Engineer: This site on a putative hydrolase from Neisseriaceae is mostly loops, mixing histidines and serines with aromatic and charged side chains. How does a minibinder cover the greasy parts while satisfying the polar ones?

The target is: MTTSITLTVLGCGSSSGCPVINCDCDTCQSNAPQNKRSRCSAWIQSDDASIIIDTGTDFRSQALREKIPRVDAVLYTHPHADHLNGLDDLRAFCYKQQAAIPIYGHRYTLSNIESRFDYAFLQPIKFWDKPVLKAHRLQDAQTVIGLPVQAFEVPHGRWTVSAFRIGNIAWLTDLNDISDEVIAQLQGLDYLFLDCLMDKPYPSHLSVEQSFAFAKRIGAKQTYLIHMTHSLEYHALQARCPENVFVAYDGLKVTSVL

The starting binder is: GDEEMVDFIMDFLREVGLGRFDREVVRRYVRQAVPELHSFLGQVYSELKRRGDEEDIERFKRFLREYLREFYGIEYDENDDKYIEILLFFA

Structure prediction before any mutation:
Amino acid sequence: MTTSITLTVLGCGSSSGCPVINCDCDTCQSNAPQNKRSRCSAWIQSDDASIIIDTGTDFRSQALREKIPRVDAVLYTHPHADHLNGLDDLRAFCYKQQAAIPIYGHRYTLSNIESRFDYAFLQPIKFWDKPVLKAHRLQDAQTVIGLPVQAFEVPHGRWTVSAFRIGNIAWLTDLNDISDEVIAQLQGLDYLFLDCLMDKPYPSHLSVEQSFAFAKRIGAKQTYLIHMTHSLEYHALQARCPENVFVAYDGLKVTSVL
Amino acid sequence: GDEEMVDFIMDFLREVGLGRFDREVVRRYVRQAVPELHSFLGQVYSELKRRGDEEDIERFKRFLREYLREFYGIEYDENDDKYIEILLFFA
């Protein structure tokens, strides 16, 4: 019996998305669907699992677009608004499933979530009219809903965030560096999703040139660039990508065998 | 560390006539994540643009380049000014 994992890019844009509200630049005015980027999030699915990476501000619209039928767990990279603030919309899944949803995060991330969304950690009173969550600390390696999940700490400016490998697919967003130790654990990937903010270095994200360099060092069979600002028009960036490096887009799906 | 960055920012705010910002408020932003501090610096930039003082806008750009160099080892020059709004608002 072969187990396949599919990752769907729910969103691949920076914190402001693309189009940026009230922006008149060519990328934001483009009719190309690949330039319409919601905030970074992913959906991992197998026959028996439905896992979300981050519930950002666009989570409701992403879930509707992809017709996500259930959510069995959420993995959180870090507690910034563009990765977290759609958390309340998990209540629709809690209601339909008549169950709490386990969330996984670093202890700092969970503490932040529990402080800001304290109501989500109370038992339902009667109607499941709020999210009901159970917090679990990430371990370096663990099973989440039957899937093998590895978590890594990577720098995000002065913060540390979580990156994830599920089987041979990895999601590395909101980082400005990757240690040799983490790179060693990312060998053998079918698909890498990698932070790529803009052409110039930024304190907490990778530039295009840095993303290309890390893609080469990691050596995944295919690398998809995510977390892009509106300065990175889809077709222009794709034309610059080295071999086996591609620009992600909202709705992109990849499938890997465990 | 943090106090050096607070001093650096407060010196600039005083230079451009915005010394009324409470040092403790600036310290809170310095202690938060990079996007929070850059959102604050974006408010300063927006105010200088609203005033239309080109000299103070140019002072802000030099301040931002020195801030990136001093605290992150990142080199921007005048050709990189097109990335300022992304750095402050859209990253």

Analyst: We can compare each mutant with the incumbent, the best design so far. All structures and verdicts on binding here are predictions, with no experiment behind them.

Engineer: Take Y83M with L87F, in the binder's fifth helix. Y83 lies against target K200, while L87 meets target Y202 through packing and a backbone hydrogen bond.

Analyst: The pair is predicted to be damaging, and the mutant has no reliable placement. Losing one ring or crowding in another could be responsible.

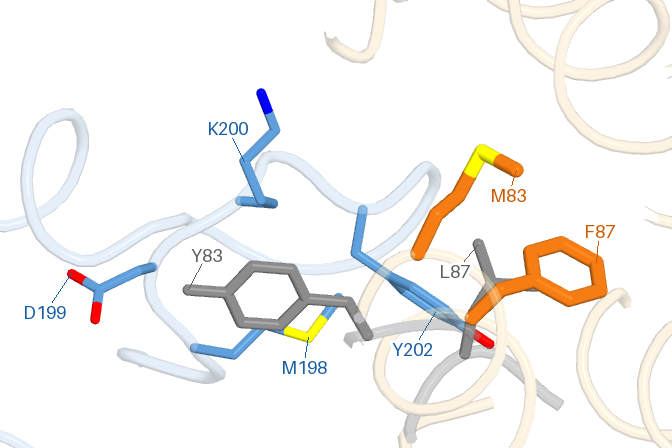
Y83M and L87F overlaid on the earlier pose near target M198, D199, K200 and Y202, with old side chains gray, new ones orange and target residues blue. In every panel, a dashed line is a polar contact in that particular model; the text goes by what most predictions agree on, which may be fewer bonds.

Engineer: What about the loop edits A33Q and F90L? A33 touches target W159. F90 rests on target S16 and V20, its backbone hydrogen-bonding to S14.

Analyst: They are predicted to be tolerated but bring no gain, so the start remains the incumbent. Q33 still touches W159, and L90 loses only V20. Binder A91 adds a backbone hydrogen bond to target S15, perhaps compensating.

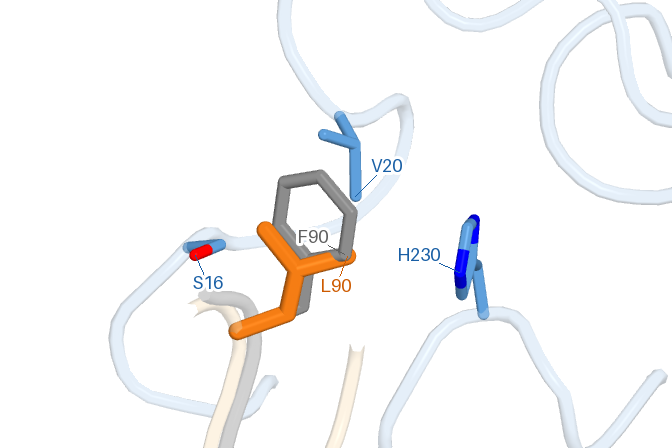
F90L beside target S16, V20 and H230.

Engineer: And R31L with Y83W? R31, in the second helix, grazes target R158, and Y83 leans on K200.

Analyst: The predicted effect is negative, with no dependable pose. Tryptophan may be too bulky there, or leucine may disturb the second helix.

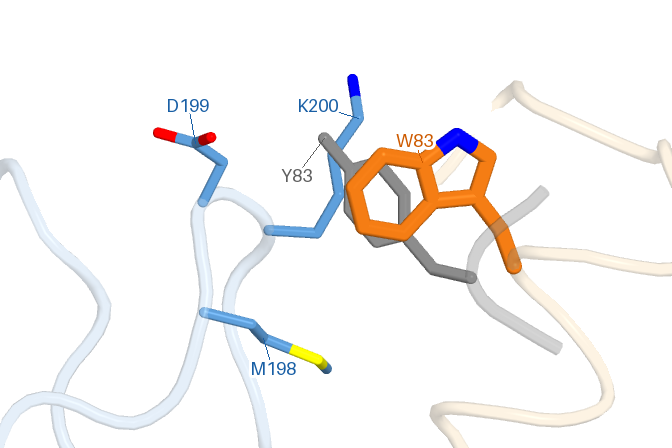
Y83W near target M198, D199 and K200.

Engineer: E75Q removes a loop charge that only brushes target K200.

Analyst: The predicted effect is neutral. Q75 stays just as peripheral, suggesting that this charge matters little. The A91 bond to S15 appears here too.

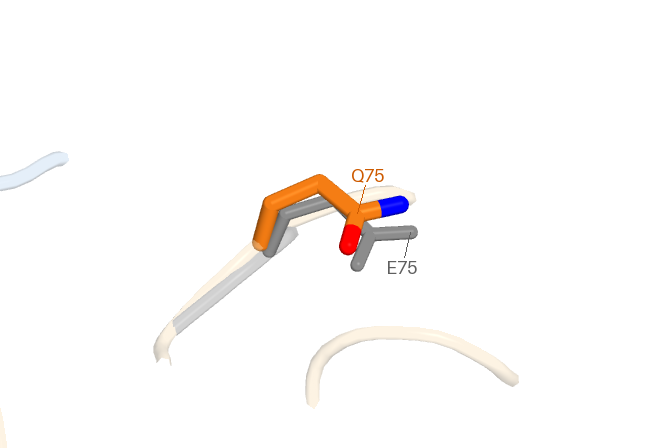
E75Q, with no target residue near enough to draw.

Engineer: How about A33D and I86N? A33 touches W159, and I86, in the fifth helix, sits against target M198, T229, H230 and S231.

Analyst: Both together are predicted to be tolerated, and neither is kept. D33 retains W159 and hydrogen-bonds to target H80, N86 swaps its packing for a hydrogen bond to H230, and A91 again reaches S15. Polar bonds to histidines may offset the lost packing.

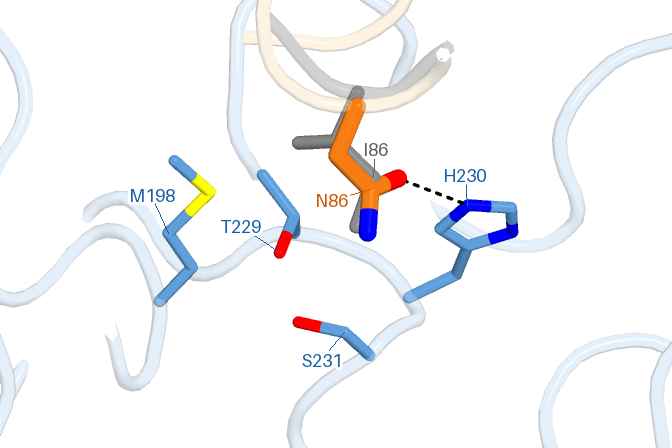
I86N among target M198, T229, H230 and S231.

Engineer: Consider A33F with F90Y, again changing the alanine on W159 and the ring on S16 and V20.

Analyst: This mutant is predicted to be advantageous and becomes the incumbent. F33 spreads across target H78, P79, H80, H156 and W159. Y90 keeps S14 and V20 and trades S16 for H230. In the binder, Q32 gains a backbone hydrogen bond to W159, E36 bonds to H80, and Y72 meets R158. Filling a ring-lined patch plausibly helps, though the credit belongs to the pair.

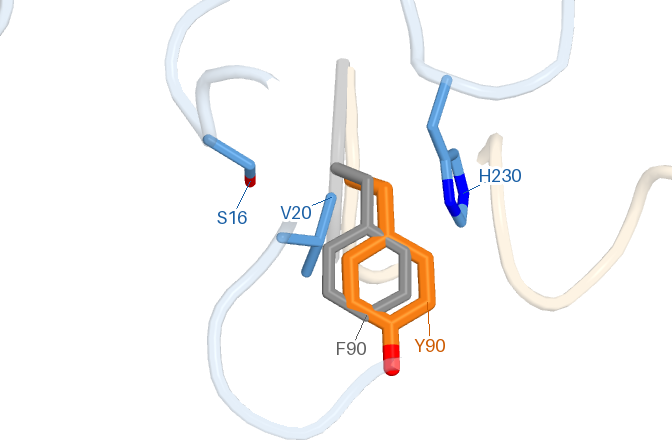
F90Y beside target S16, V20 and H230.

Engineer: Now F33H and A91L. F33 covers that histidine patch, and the terminal A91 touches target L197 and Y202, with its backbone bonded to S15.

Analyst: These are predicted to be severely damaging, leaving no trustworthy pose. Histidine may suit the patch poorly, or leucine may not fit where alanine does.

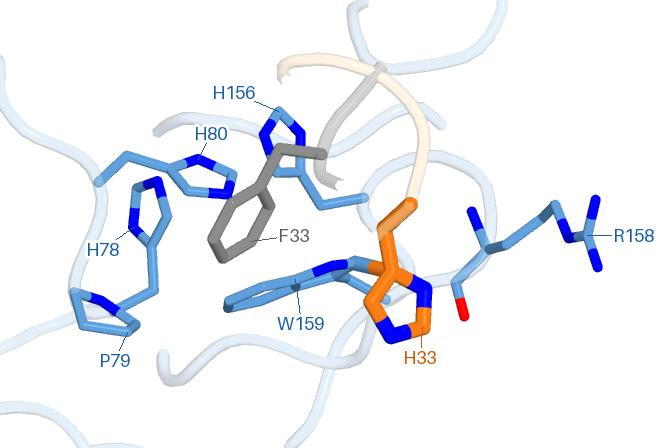
F33H near target H78, P79, H80, H156, R158 and W159.

Engineer: What of E58Q and L87M? E58, in the fourth helix, has no lasting target contact, and L87 lies on Y202.

Analyst: The predictions show no real change, so the incumbent stays. Q58 remains uninvolved, and M87 preserves both the packing and the backbone bond. A flexible hydrophobe can apparently stand in for leucine.

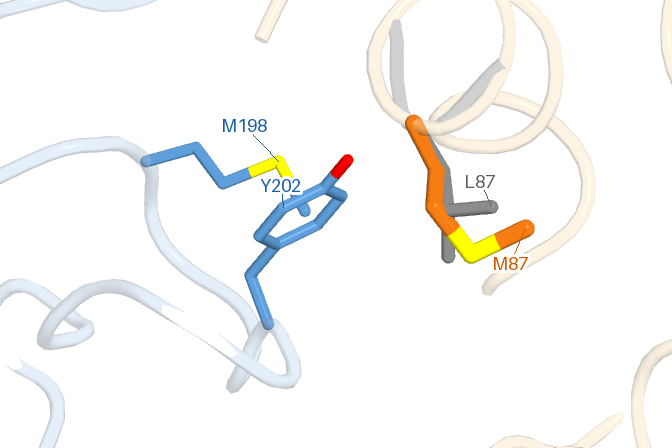
L87M next to target M198 and Y202.

Engineer: Take F33I with Y76W. F33 sits on the histidine patch, while loop residue Y76 contacts target K200 and hydrogen-bonds to the backbone of P201.

Analyst: The predicted effect is strongly negative, and no placement is convincing. Branched isoleucine cannot offer a flat face, and tryptophan lacks tyrosine's hydroxyl. Either could matter.

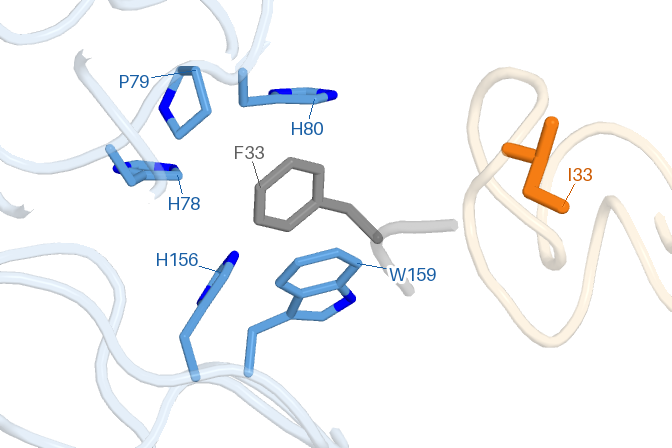
F33I overlaid on the earlier pose by target H78, P79, H80, H156 and W159.

Engineer: Q32N and F33D change neighbours: the glutamine whose backbone bonds to W159 and the ring on the patch.

Analyst: They are predicted to be tolerated, without displacing the incumbent. N32 keeps the backbone bond, while D33 leaves the patch to touch target R158 and hydrogen-bond to its backbone. Binder V34, E36 and Y72 lose their contacts with S204, H80 and R158, respectively. The ring is therefore replaceable, perhaps because aspartate finds another partner.

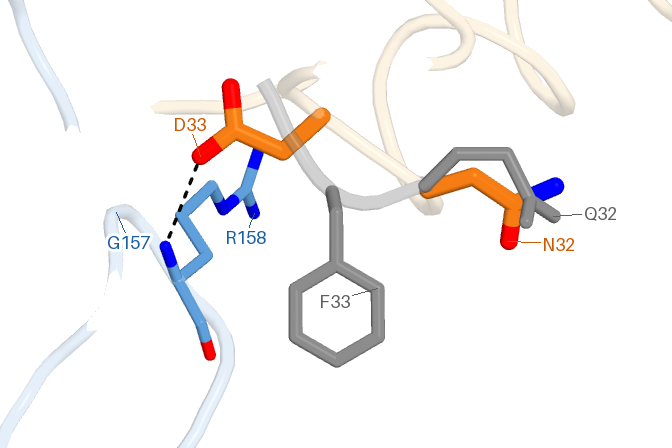
F33D and Q32N near target G157 and R158, with the old binder overlaid on the new pose.

Engineer: And V34I with I86F? V34, in the third helix, touches target Y202, P203 and S204. I86 now rests on M198 and T229.

Analyst: The predicted effect is neutral, and the edits are dropped. F86 adds L197 and Y202, and binder Y83 bonds to the P201 backbone. However, I34 loses S204, binder H38 leaves Y202, and Y76 leaves K200. The added bulk seems only to redistribute contacts.

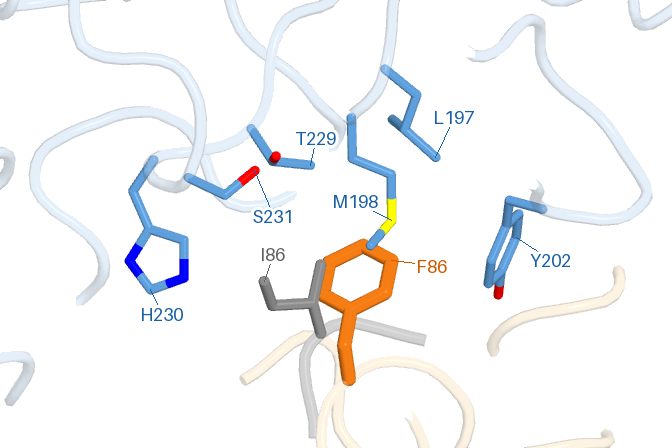
I86F among target L197, M198, Y202, T229, H230 and S231.

Engineer: P35E replaces a third-helix proline that sits against target H80.

Analyst: On its own, it is predicted to be advantageous, giving a new incumbent. E35 lies along Y202 and hydrogen-bonds to target S204 and H205, which proline's side chain cannot do. Those bonds probably outweigh the nearby like charge of target D174 and the loss of V34's contact with S204 and Y90's with H230.

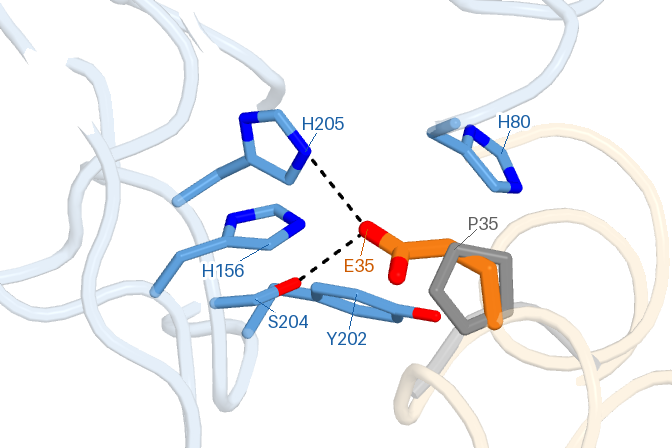
P35E near target H80, H156, Y202, S204 and H205.

Engineer: What about H38F and I86D? H38, in the third helix, touches Y202 and P203 and hydrogen-bonds to Y202. I86 contacts M198 and T229.

Analyst: The predicted effect is positive, and both carry forward. F38 keeps the packing without the hydrogen bond. D86 stays on M198 and bonds to H230. Binder E36, Y83 and Y90 also settle against H80, M198 and H230, respectively. Each side chain may better match its surroundings, but their contributions cannot be separated.

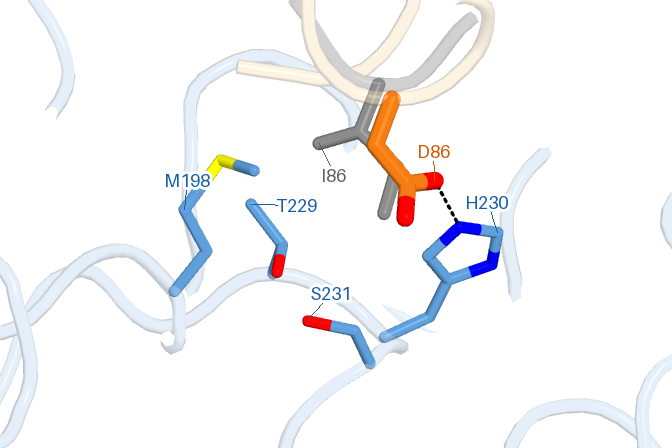
I86D beside target M198, T229, H230 and S231.

Engineer: Consider E35K with F89H. E35 bonds to S204 and H205, and F89, in the fifth helix, makes a backbone hydrogen bond to target S16.

Analyst: That combination is predicted to be damaging. K35 abandons its partners for S15, and H89 has no persistent contact. Binder R31 and V34 gain contacts, but M5, Y83 and Y90 lose their hold on R158, M198 and V20, respectively. Giving up the glutamate's bonds is a likely cause, though H89 may share the blame.

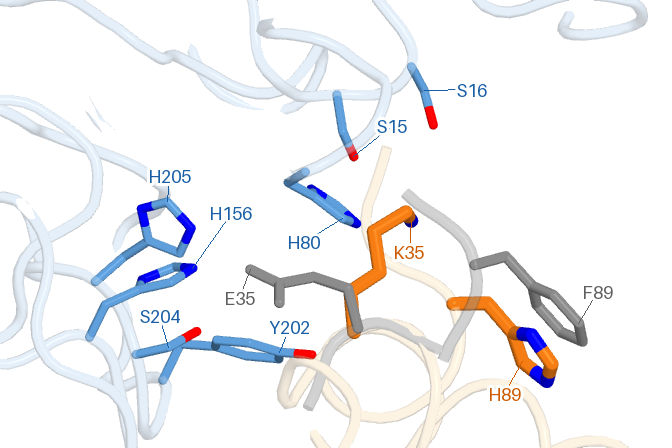
E35K and F89H near target S15, S16, H80, H156, Y202, S204 and H205.

Engineer: How do Q32M and E70K fare? Q32 has its backbone bond to W159, while E70, in the fourth helix, makes no regular target contact.

Analyst: They are predicted to be advantageous, and this mutant takes over as incumbent. M32 only skims W159, and K70 stays off the interface, so the contacts do not explain the gain.

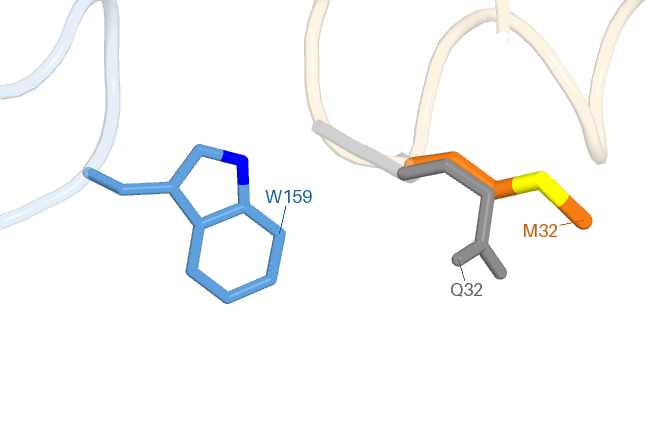
Q32M beside target W159.

Engineer: Take Y72E and Y83S. Y72, in the fourth helix, lies on target P203, and Y83 now spans M198, D199 and K200.

Analyst: Here the predicted effect is negative. E72 keeps P203 and forms a salt bridge with R158, and binder E78 forms one with K200. Yet S83 falls out of contact, binder L68 leaves P203, and Y76 loses K200 and P201. The new charge pairs apparently cannot replace the packing along this loop.

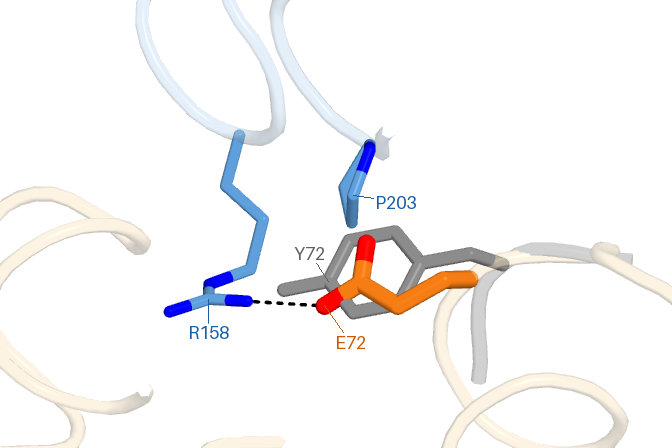
Y72E near target R158 and P203.

Engineer: And F33M with E35D? F33 covers the histidine patch, and E35 touches Y202 while bonding to S204 and H205.

Analyst: The mutant is predicted to be highly damaging. M33 retains the patch except P79. D35 touches H80 and keeps S204, but loses H205 and Y202. Packing of binder E36 on H80 and Y83 on M198 also disappears. Aspartate may be too short, and methionine may fit less well than a ring.

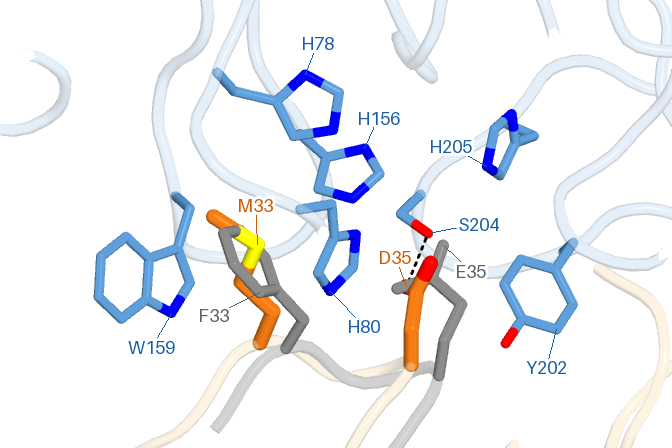
F33M and E35D near target H78, H80, H156, W159, Y202, S204 and H205.

Engineer: Which design comes out best overall?

Analyst: The one carrying Q32M, A33F, P35E, H38F, E70K, I86D and F90Y. Its predicted advantage over the start is large, and its interface is modelled with confidence.

Its sequence is: GDEEMVDFIMDFLREVGLGRFDREVVRRYVRMFVEELFSFLGQVYSELKRRGDEEDIERFKRFLREYLRKFYGIEYDENDDKYIEDLLFYA

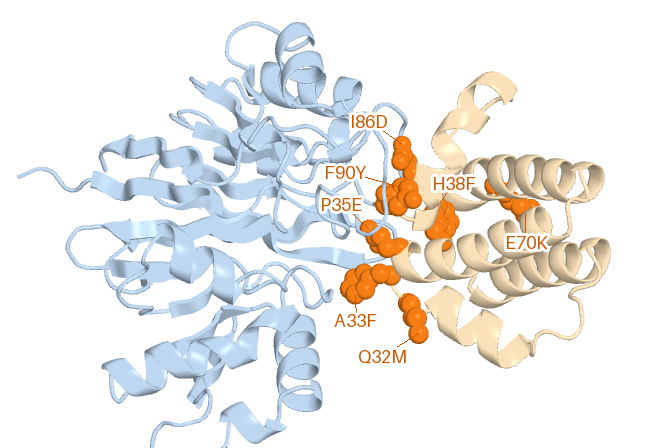
The final complex, with the target pale blue, the binder pale orange and the changed side chains as orange spheres.

Engineer: So what does this target want from a binder?

Analyst: The predictions favor hydrophobic cover for the target loop around Y202 and P203, supplied by binder V34, F38, L68, Y72, I74 and L87. Tyrosines at 76 and 83 lie along K200, which pairs with binder D80, while binder D2 pairs with R158.

They also favor phenylalanine at 33 on the histidine patch, although aspartate can be tolerated, and glutamate at 35 reaching S204 and H205, the only gain isolated to one edit. Aspartate at 86 and tyrosine at 90 suit H230, while the backbone of binder residues 89 to 91 bonds to target S14 through S16.

They argue against replacing Y83, shortening or reversing the charge at 35, putting histidine, isoleucine or methionine at 33, and enlarging Y76 or A91. Each of those warnings comes from paired edits, so the individual blame remains uncertain.